# Reading the interface of a minibinder and a YchJ-like protein

A tryptophan on a strand, with tyrosines and phenylalanines nearby, marks this site on a YchJ-like middle NTF2-like domain-containing protein from Alteromonadaceae. The binder is a 66-residue miniprotein. All structures and binding effects here are computed, not measured.

Target sequence: MQPNVLPCPCGKPLTFEQCCQLLLVGKQTAANAEALMRSRFSAYVVEDYAYILATYGPEQRQTLSHADLEQSAVGTKWLRLVVHGASHAGLNAKVEFSAYYQAEQQFFVMHETSDFISENGRWYYTTGLIHKDSGPYMQQRNDLCLCGSGKKYKKCCA

Starting binder: QSFFAKNEKHFEKTVKKIEKLVKNGELSKEAAKAWLIFTGGLMPLEAKKKNFEKLEKLLKESEKKQ

Every swap is made in the binder, on the best version so far, called the working design.

## Design 1

Binder Leu42, in a loop, lies among target Met37, Phe41, Tyr44, Trp78, Phe97 and Met110. Gly41 hydrogen-bonds to target Tyr125, while Ala32 and Glu46 graze the surface. Are A32Q, G41A, L42P and E46Q likely to strengthen binding?

Yes, likely, and this becomes the working design. Pro42 keeps most of leucine's partners, while Ala41 adds contact with target Phe97 and a backbone hydrogen bond to target Arg40. Both may stiffen the loop, though no swap can be credited alone.

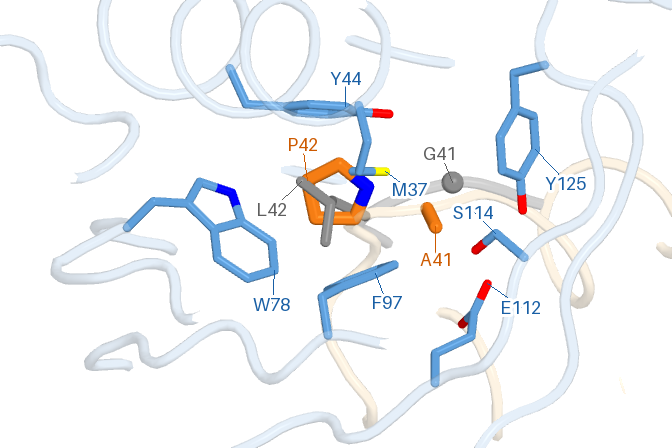
L42P and G41A near target Tyr44, Trp78 and Phe97, with old side chains gray, new ones orange and target residues blue. Throughout, dashed lines are the polar contacts of just the one model drawn; a bond that most other predictions lack is treated as absent in the text.

## Design 2

Binder Glu8 forms a salt bridge with target Lys132; Glu19, Ile37 and Gly40 make only glancing contact. Would E8R, E19D, I37V and G40L improve the predicted fit?

No, a large predicted setback, with no reliable docking. Arg8 may repel the lysine, and Leu40 may crowd the loop.

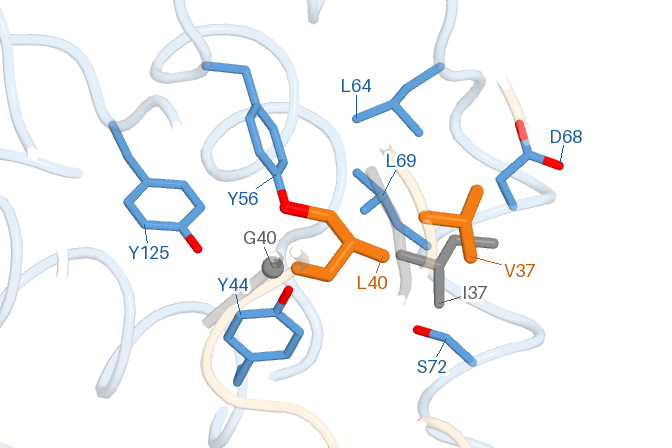
G40L and I37V near target Tyr56, Leu64 and Tyr125.

## Design 3

Binder Pro42 occupies the aromatic pocket, and Pro44 rests against target Thr76, Trp78 and Tyr101. Ser2 hydrogen-bonds to the backbone of target Ser134, and Gln32 skims Thr63. How do S2D, Q32Y, P42M and P44G compare with the working design?

They probably underperform it badly, and the binder's placement becomes uncertain. Losing both prolines plausibly loosens the loop.

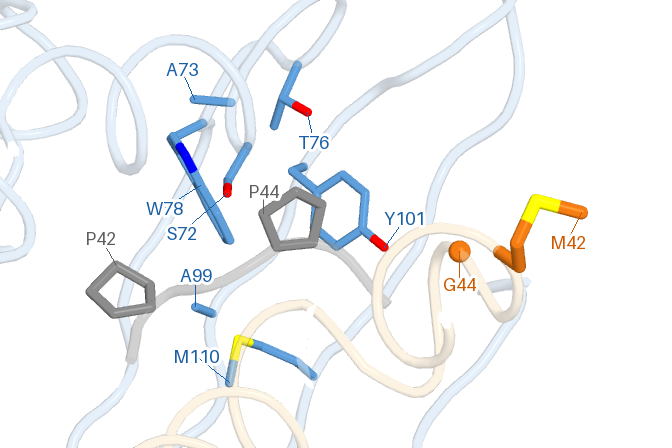
P42M and P44G, laid onto the earlier pose, near target Thr76, Trp78 and Tyr101.

## Design 4

Binder Lys29, Gly40 and Gln46 only brush the target, while Pro42 sits in the pocket. Can K29L, G40R, P42L and Q46K be expected to benefit binding?

No, they are predicted to be detrimental. Arg40 hydrogen-bonds to the backbone of target Thr63, and Lys46 pairs with target Glu104. However, the binder shifts, and its Lys33 loses contact with target Asp68. The new bonds may not repay that rearrangement.

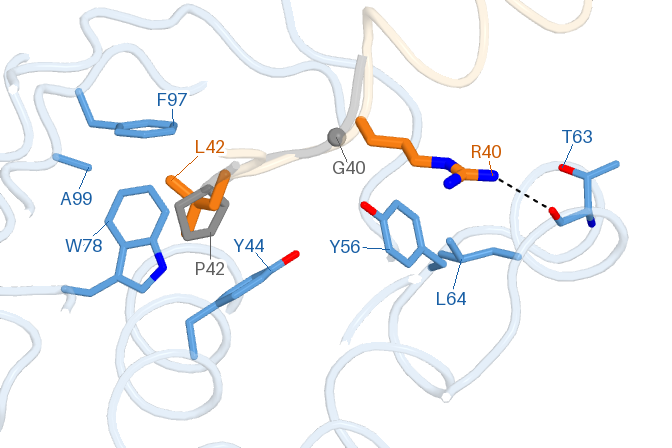
P42L and G40R near target Tyr44, Thr63, Leu64 and Trp78.

## Design 5

Binder Leu45, at the start of the third helix, contacts target Met110, Ile130, Ser134 and Gly135. Is L45Q likely to strengthen binding?

No, it probably weakens it. The backbone hydrogen bond to target Tyr101 survives, but those other contacts vanish. A polar amide seems a poor match for this largely nonpolar patch.

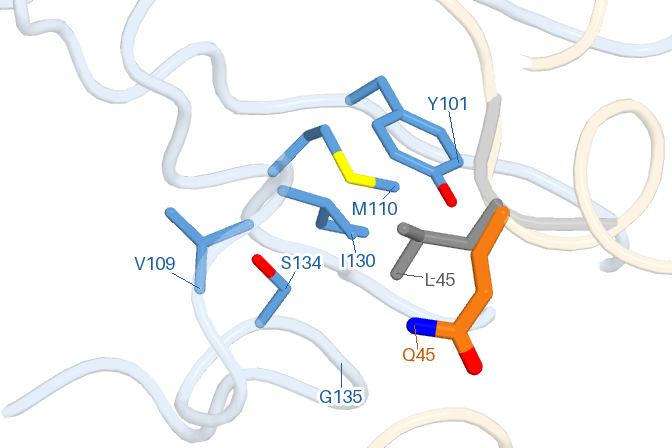
L45Q near target Tyr101, Met110 and Ile130.

## Design 6

Binder Thr39 lies against target Thr127 and makes backbone hydrogen bonds to Tyr125 and Gly128. Phe4 meets target Ile130, Met43 meets Ser72, and Gln32 grazes Thr63. Would F4I, Q32L, T39H and M43I improve the modelled complex?

No, a severe predicted setback, leaving no dependable structure. Histidine may be too bulky where the backbones meet, though the other swaps could contribute.

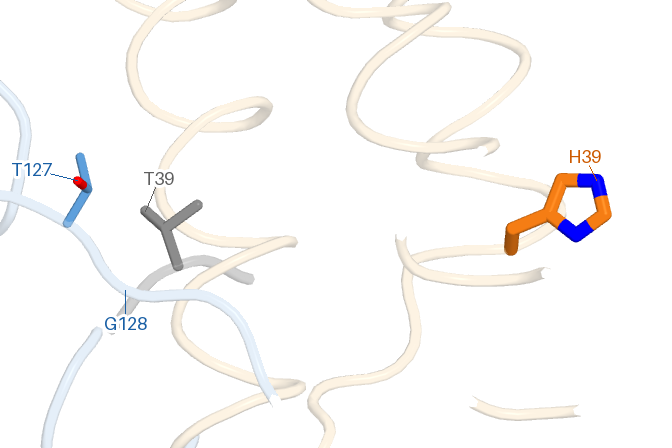
T39H, laid onto the earlier pose, near target Thr127 and Gly128.

## Design 7

Binder Ile37, on the second helix, lightly touches target Leu64 and Ser72. How does I37F compare with the working design?

It probably falls far short. The ring contacts target Leu64, Asp68, Leu69 and Ser72, while binder Val15 loses target Leu129. These contacts do not explain so large a drop, but they show that touching more is no guarantee of a gain.

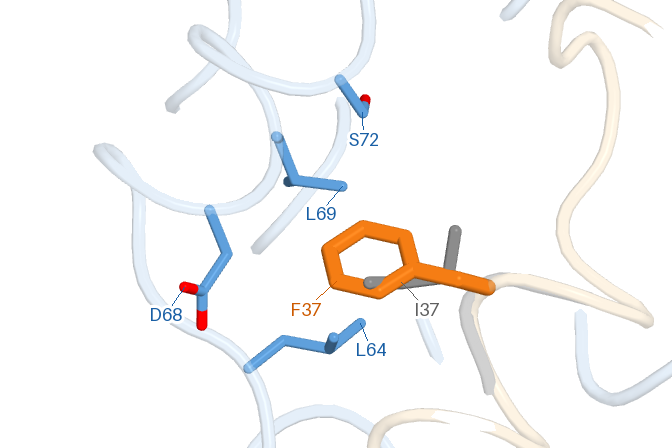
I37F near target Leu64, Asp68, Leu69 and Ser72.

## Design 8

In the binder's loop, Gly40 skims target Tyr56, Ala41 hydrogen-bonds to Arg40 and Tyr125, Met43 meets Ser72, and Pro44 meets Trp78. Are G40S, A41P, M43L and P44A predicted to help?

No, they look highly detrimental, and no trustworthy complex emerges. Proline lacks a backbone NH and restricts the chain's angles, which may not suit position 41.

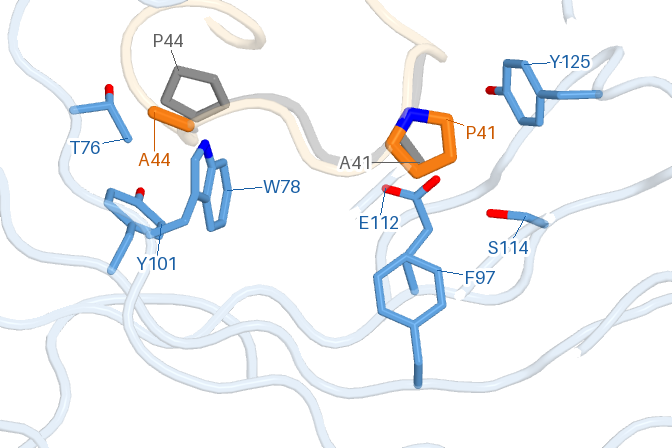
A41P and P44A near target Trp78, Phe97, Tyr101 and Tyr125.

## Design 9

Binder Glu8 pairs with target Lys132, Phe38 rests on Leu129, Glu19 brushes that leucine, and Ala41 sits against Phe97. Are E8A, E19L, F38R and A41P likely to strengthen binding?

No, they probably weaken it greatly, and docking is unresolved. Losing a salt bridge, putting a charge beside leucine and constraining the loop could each be responsible.

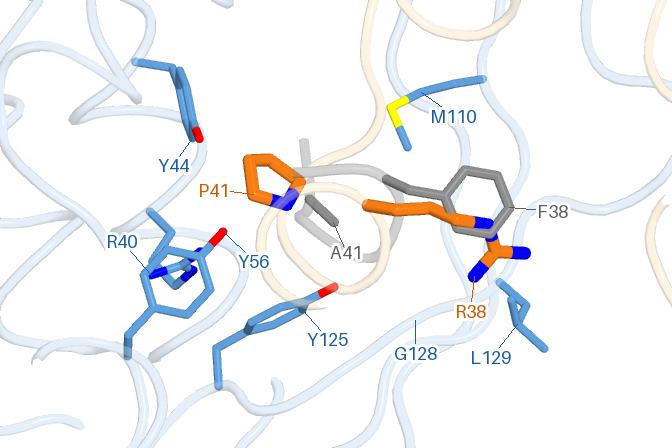
A41P and F38R, laid onto the earlier pose, near target Arg40, Tyr125 and Leu129.

## Design 10

Binder Lys29 grazes target Thr63, and Pro44 nestles against Thr76, Trp78 and Tyr101. Would K29E and P44A improve predicted binding?

No, a major setback is expected. Ala44 retains only target Tyr101, and binder Pro42 loses its hydrogen bond to target Tyr44. The proline may hold its neighbors in place, although the charge reversal at 29 could also matter.

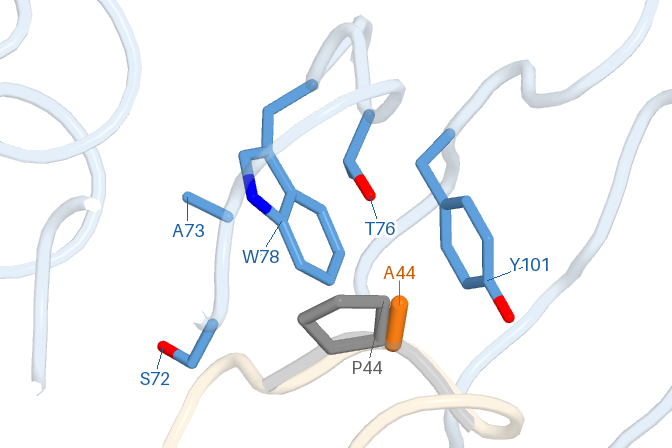
P44A near target Thr76, Trp78 and Tyr101.

## Design 11

Binder Thr39 lies along the target strand at Thr127 and Gly128, and Met43 touches target Ser72. How do T39N and M43Y measure up to the working design?

They probably do much worse, with no credible placement. Asparagine may fit the strand less well than threonine, or tyrosine may be too broad for methionine's space.

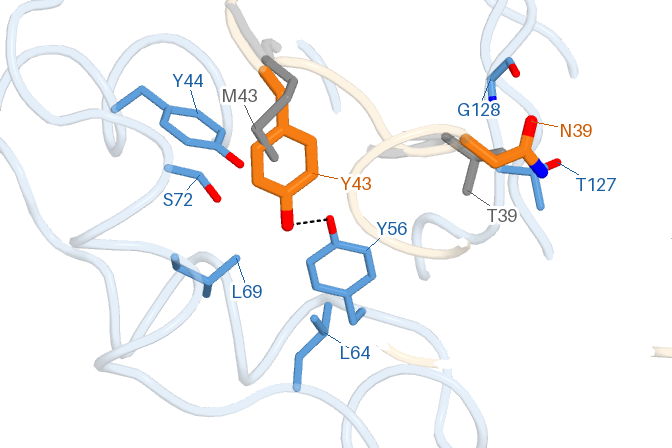
M43Y and T39N near target Leu69, Ser72, Thr127 and Gly128.

## Design 12

Binder Ala41 tucks against target Phe97 and Tyr125. Can A41L be expected to benefit engagement?

No, it is predicted to be very harmful, and the binder finds no settled position. This lone swap suggests a space that fits a methyl group but not leucine.

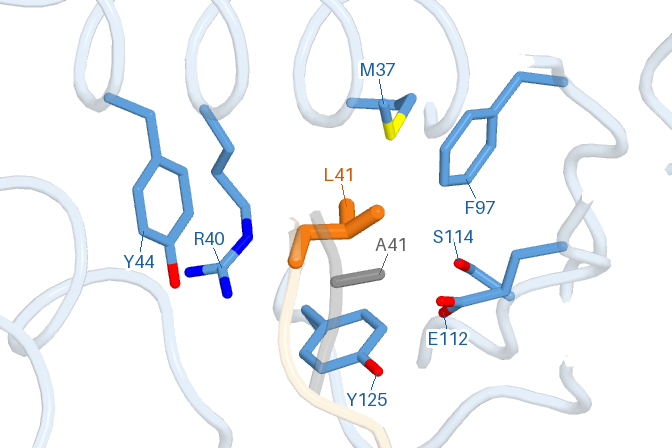
A41L near target Arg40, Phe97 and Tyr125.

## Design 13

Binder Pro42 fills the pocket, and Ala47 touches target Ser72. Glu8 and Lys48 form salt bridges with target Lys132 and Glu112, respectively. Are E8Q, P42G, A47E and K48R likely to strengthen binding?

No, they probably weaken it sharply. Glu47 and Arg48 keep the old partners, but Gln8 loses its salt bridge and Gly42 hardly reaches the pocket walls. Emptying that hydrophobic pocket is a plausible main cost.

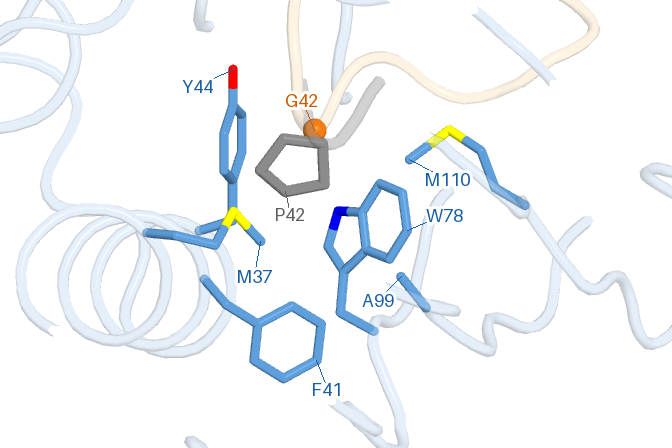
P42G near target Met37, Phe41, Tyr44 and Trp78.

## Design 14

The ring of binder Pro44 lies against target Thr76, Trp78 and Tyr101. Would P44S improve the predicted interaction?

No, a predicted setback. Like alanine, serine keeps only target Tyr101, and binder Pro42 again loses its hydrogen bond to target Tyr44. With the swap isolated, proline appears to supply both contact and loop shape.

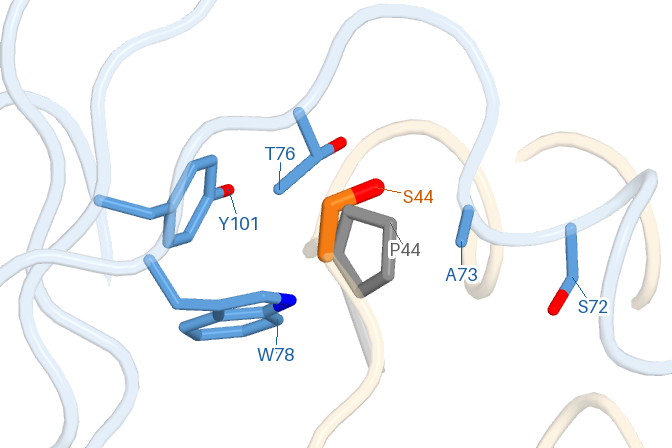
P44S near target Thr76, Trp78 and Tyr101.

## Design 15

Binder Lys29 brushes target Thr63, Phe38 meets Leu129, Met43 meets Ser72, and Lys48 pairs with Glu112. How do K29R, F38R, M43F and K48R fare against the working design?

They probably trail it by far, and the complex cannot be modelled reliably. The lysine swaps preserve charge, so suspicion falls more on the lost ring at 38 or the added one at 43.

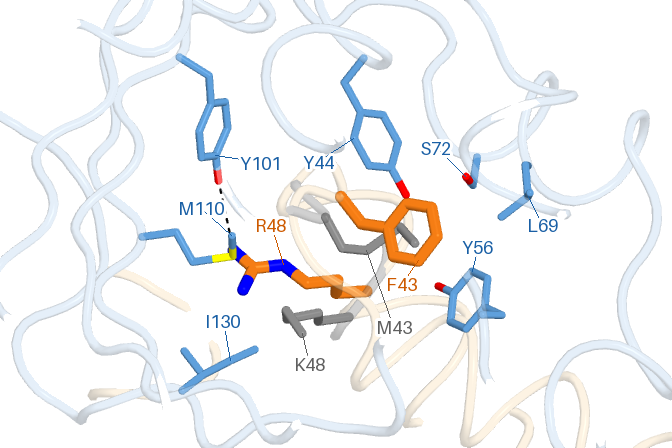
M43F and K48R near target Leu69, Ser72, Met110 and Ile130.

## Design 16

Binder Ala41 points its methyl group toward target Phe97 and Tyr125. Is A41V expected to be beneficial?

No, it is predicted to be strongly detrimental. Val41 ends up against target Leu64 and Leu69 instead, and binder Pro42 loses target Met37 and Phe41. Even valine seems too large, displacing the loop.

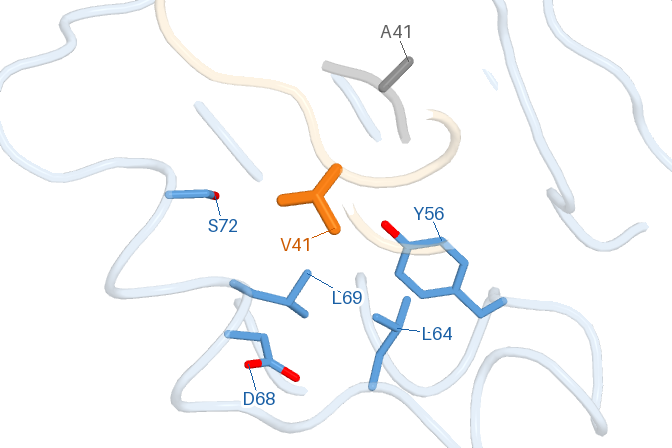
A41V, with the old binder laid onto the new pose, near target Leu64 and Leu69.

## Design 17

Binder Leu36, on the second helix, rests against target Gln60, Thr63 and Leu64. Is L36I likely to strengthen binding?

Yes, likely, and it joins the working design. Ile36 keeps the same partners. Binder Lys33 gains target Thr63 and Ile37 settles against Leu64, though binder Ala5 loses target Lys132. Branching closer to the backbone may seat the helix more snugly.

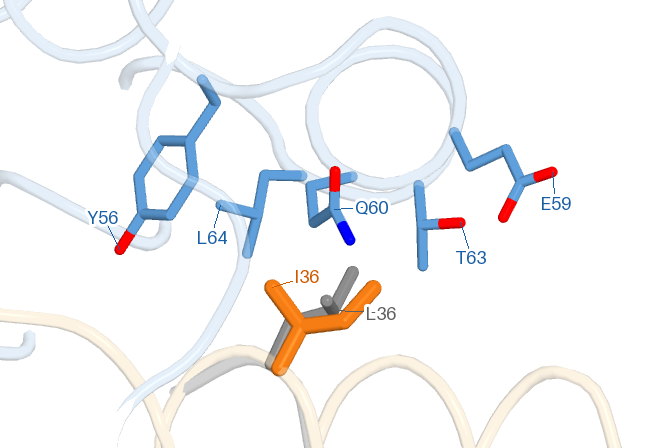
L36I near target Gln60, Thr63 and Leu64.

## Design 18

Neither binder Phe3, near the N-terminus, nor Ser62, on the third helix, holds a steady contact with the target. Would F3Y and S62R improve predicted binding?

Yes, a predicted improvement, and both are carried forward. Tyr3 lies against target Gly135 and Pro136, and binder Gln46 gains target Tyr101 and Phe108. Aromatic rings often stack well on proline, but Arg62, though still without steady contact, may contribute indirectly.

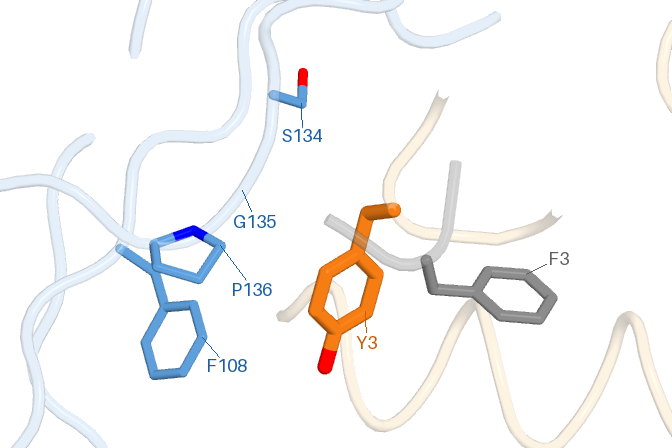
F3Y near target Phe108, Gly135 and Pro136.

## Design 19

Binder Tyr3 covers target Gly135 and Pro136. How does Y3L compare with the working design?

It probably matches it, so Tyr3 stays. Leu3 contacts target Ile130 and Ser134 instead, while binder Leu45 loses both. The gains and losses seem to cancel, suggesting that a ring is not essential here.

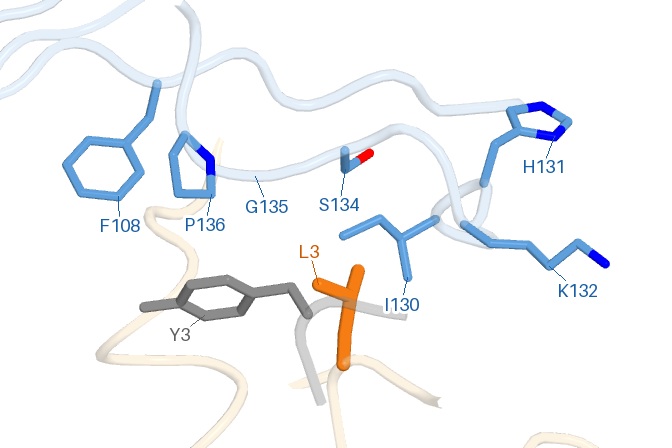
Y3L near target Ile130, Ser134, Gly135 and Pro136.

## The best design

Design 18 is the best overall, predicted to bind far better than the start. It carries F3Y, A32Q, L36I, G41A, L42P, E46Q and S62R.

Final binder: QSYFAKNEKHFEKTVKKIEKLVKNGELSKEAQKAWIIFTGAPMPLQAKKKNFEKLEKLLKEREKKQ

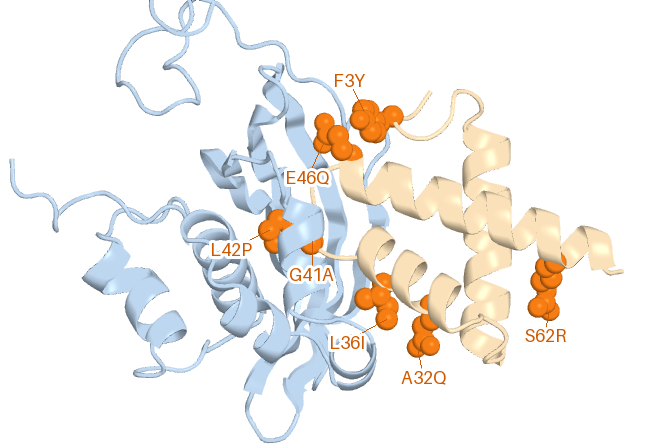
The final complex, with the target pale blue, the binder pale orange and side chains changed from the start as orange spheres.

## What this target wants

The predictions favor a compact, firmly shaped binder loop in the target's aromatic pocket: alanine at 41 against Phe97 and Tyr125, proline at 42 against Tyr44 and Trp78, and proline at 44 against Trp78 and Tyr101. Beside it, they favor leucine at 45 on target Met110 and Ile130, and isoleucine at 36 against target Leu64. Position 3 accepts tyrosine or leucine.

Binder Phe38, Thr39, Gly40 and Met43 look worth keeping, as do Glu8 near target Lys132 and Lys48 paired with target Glu112, though these were changed only in combination.

The predictions disfavor anything larger than alanine at 41, phenylalanine at 37, glutamine at 45 and small replacements for either proline. Close fit appears to matter more here than added bulk.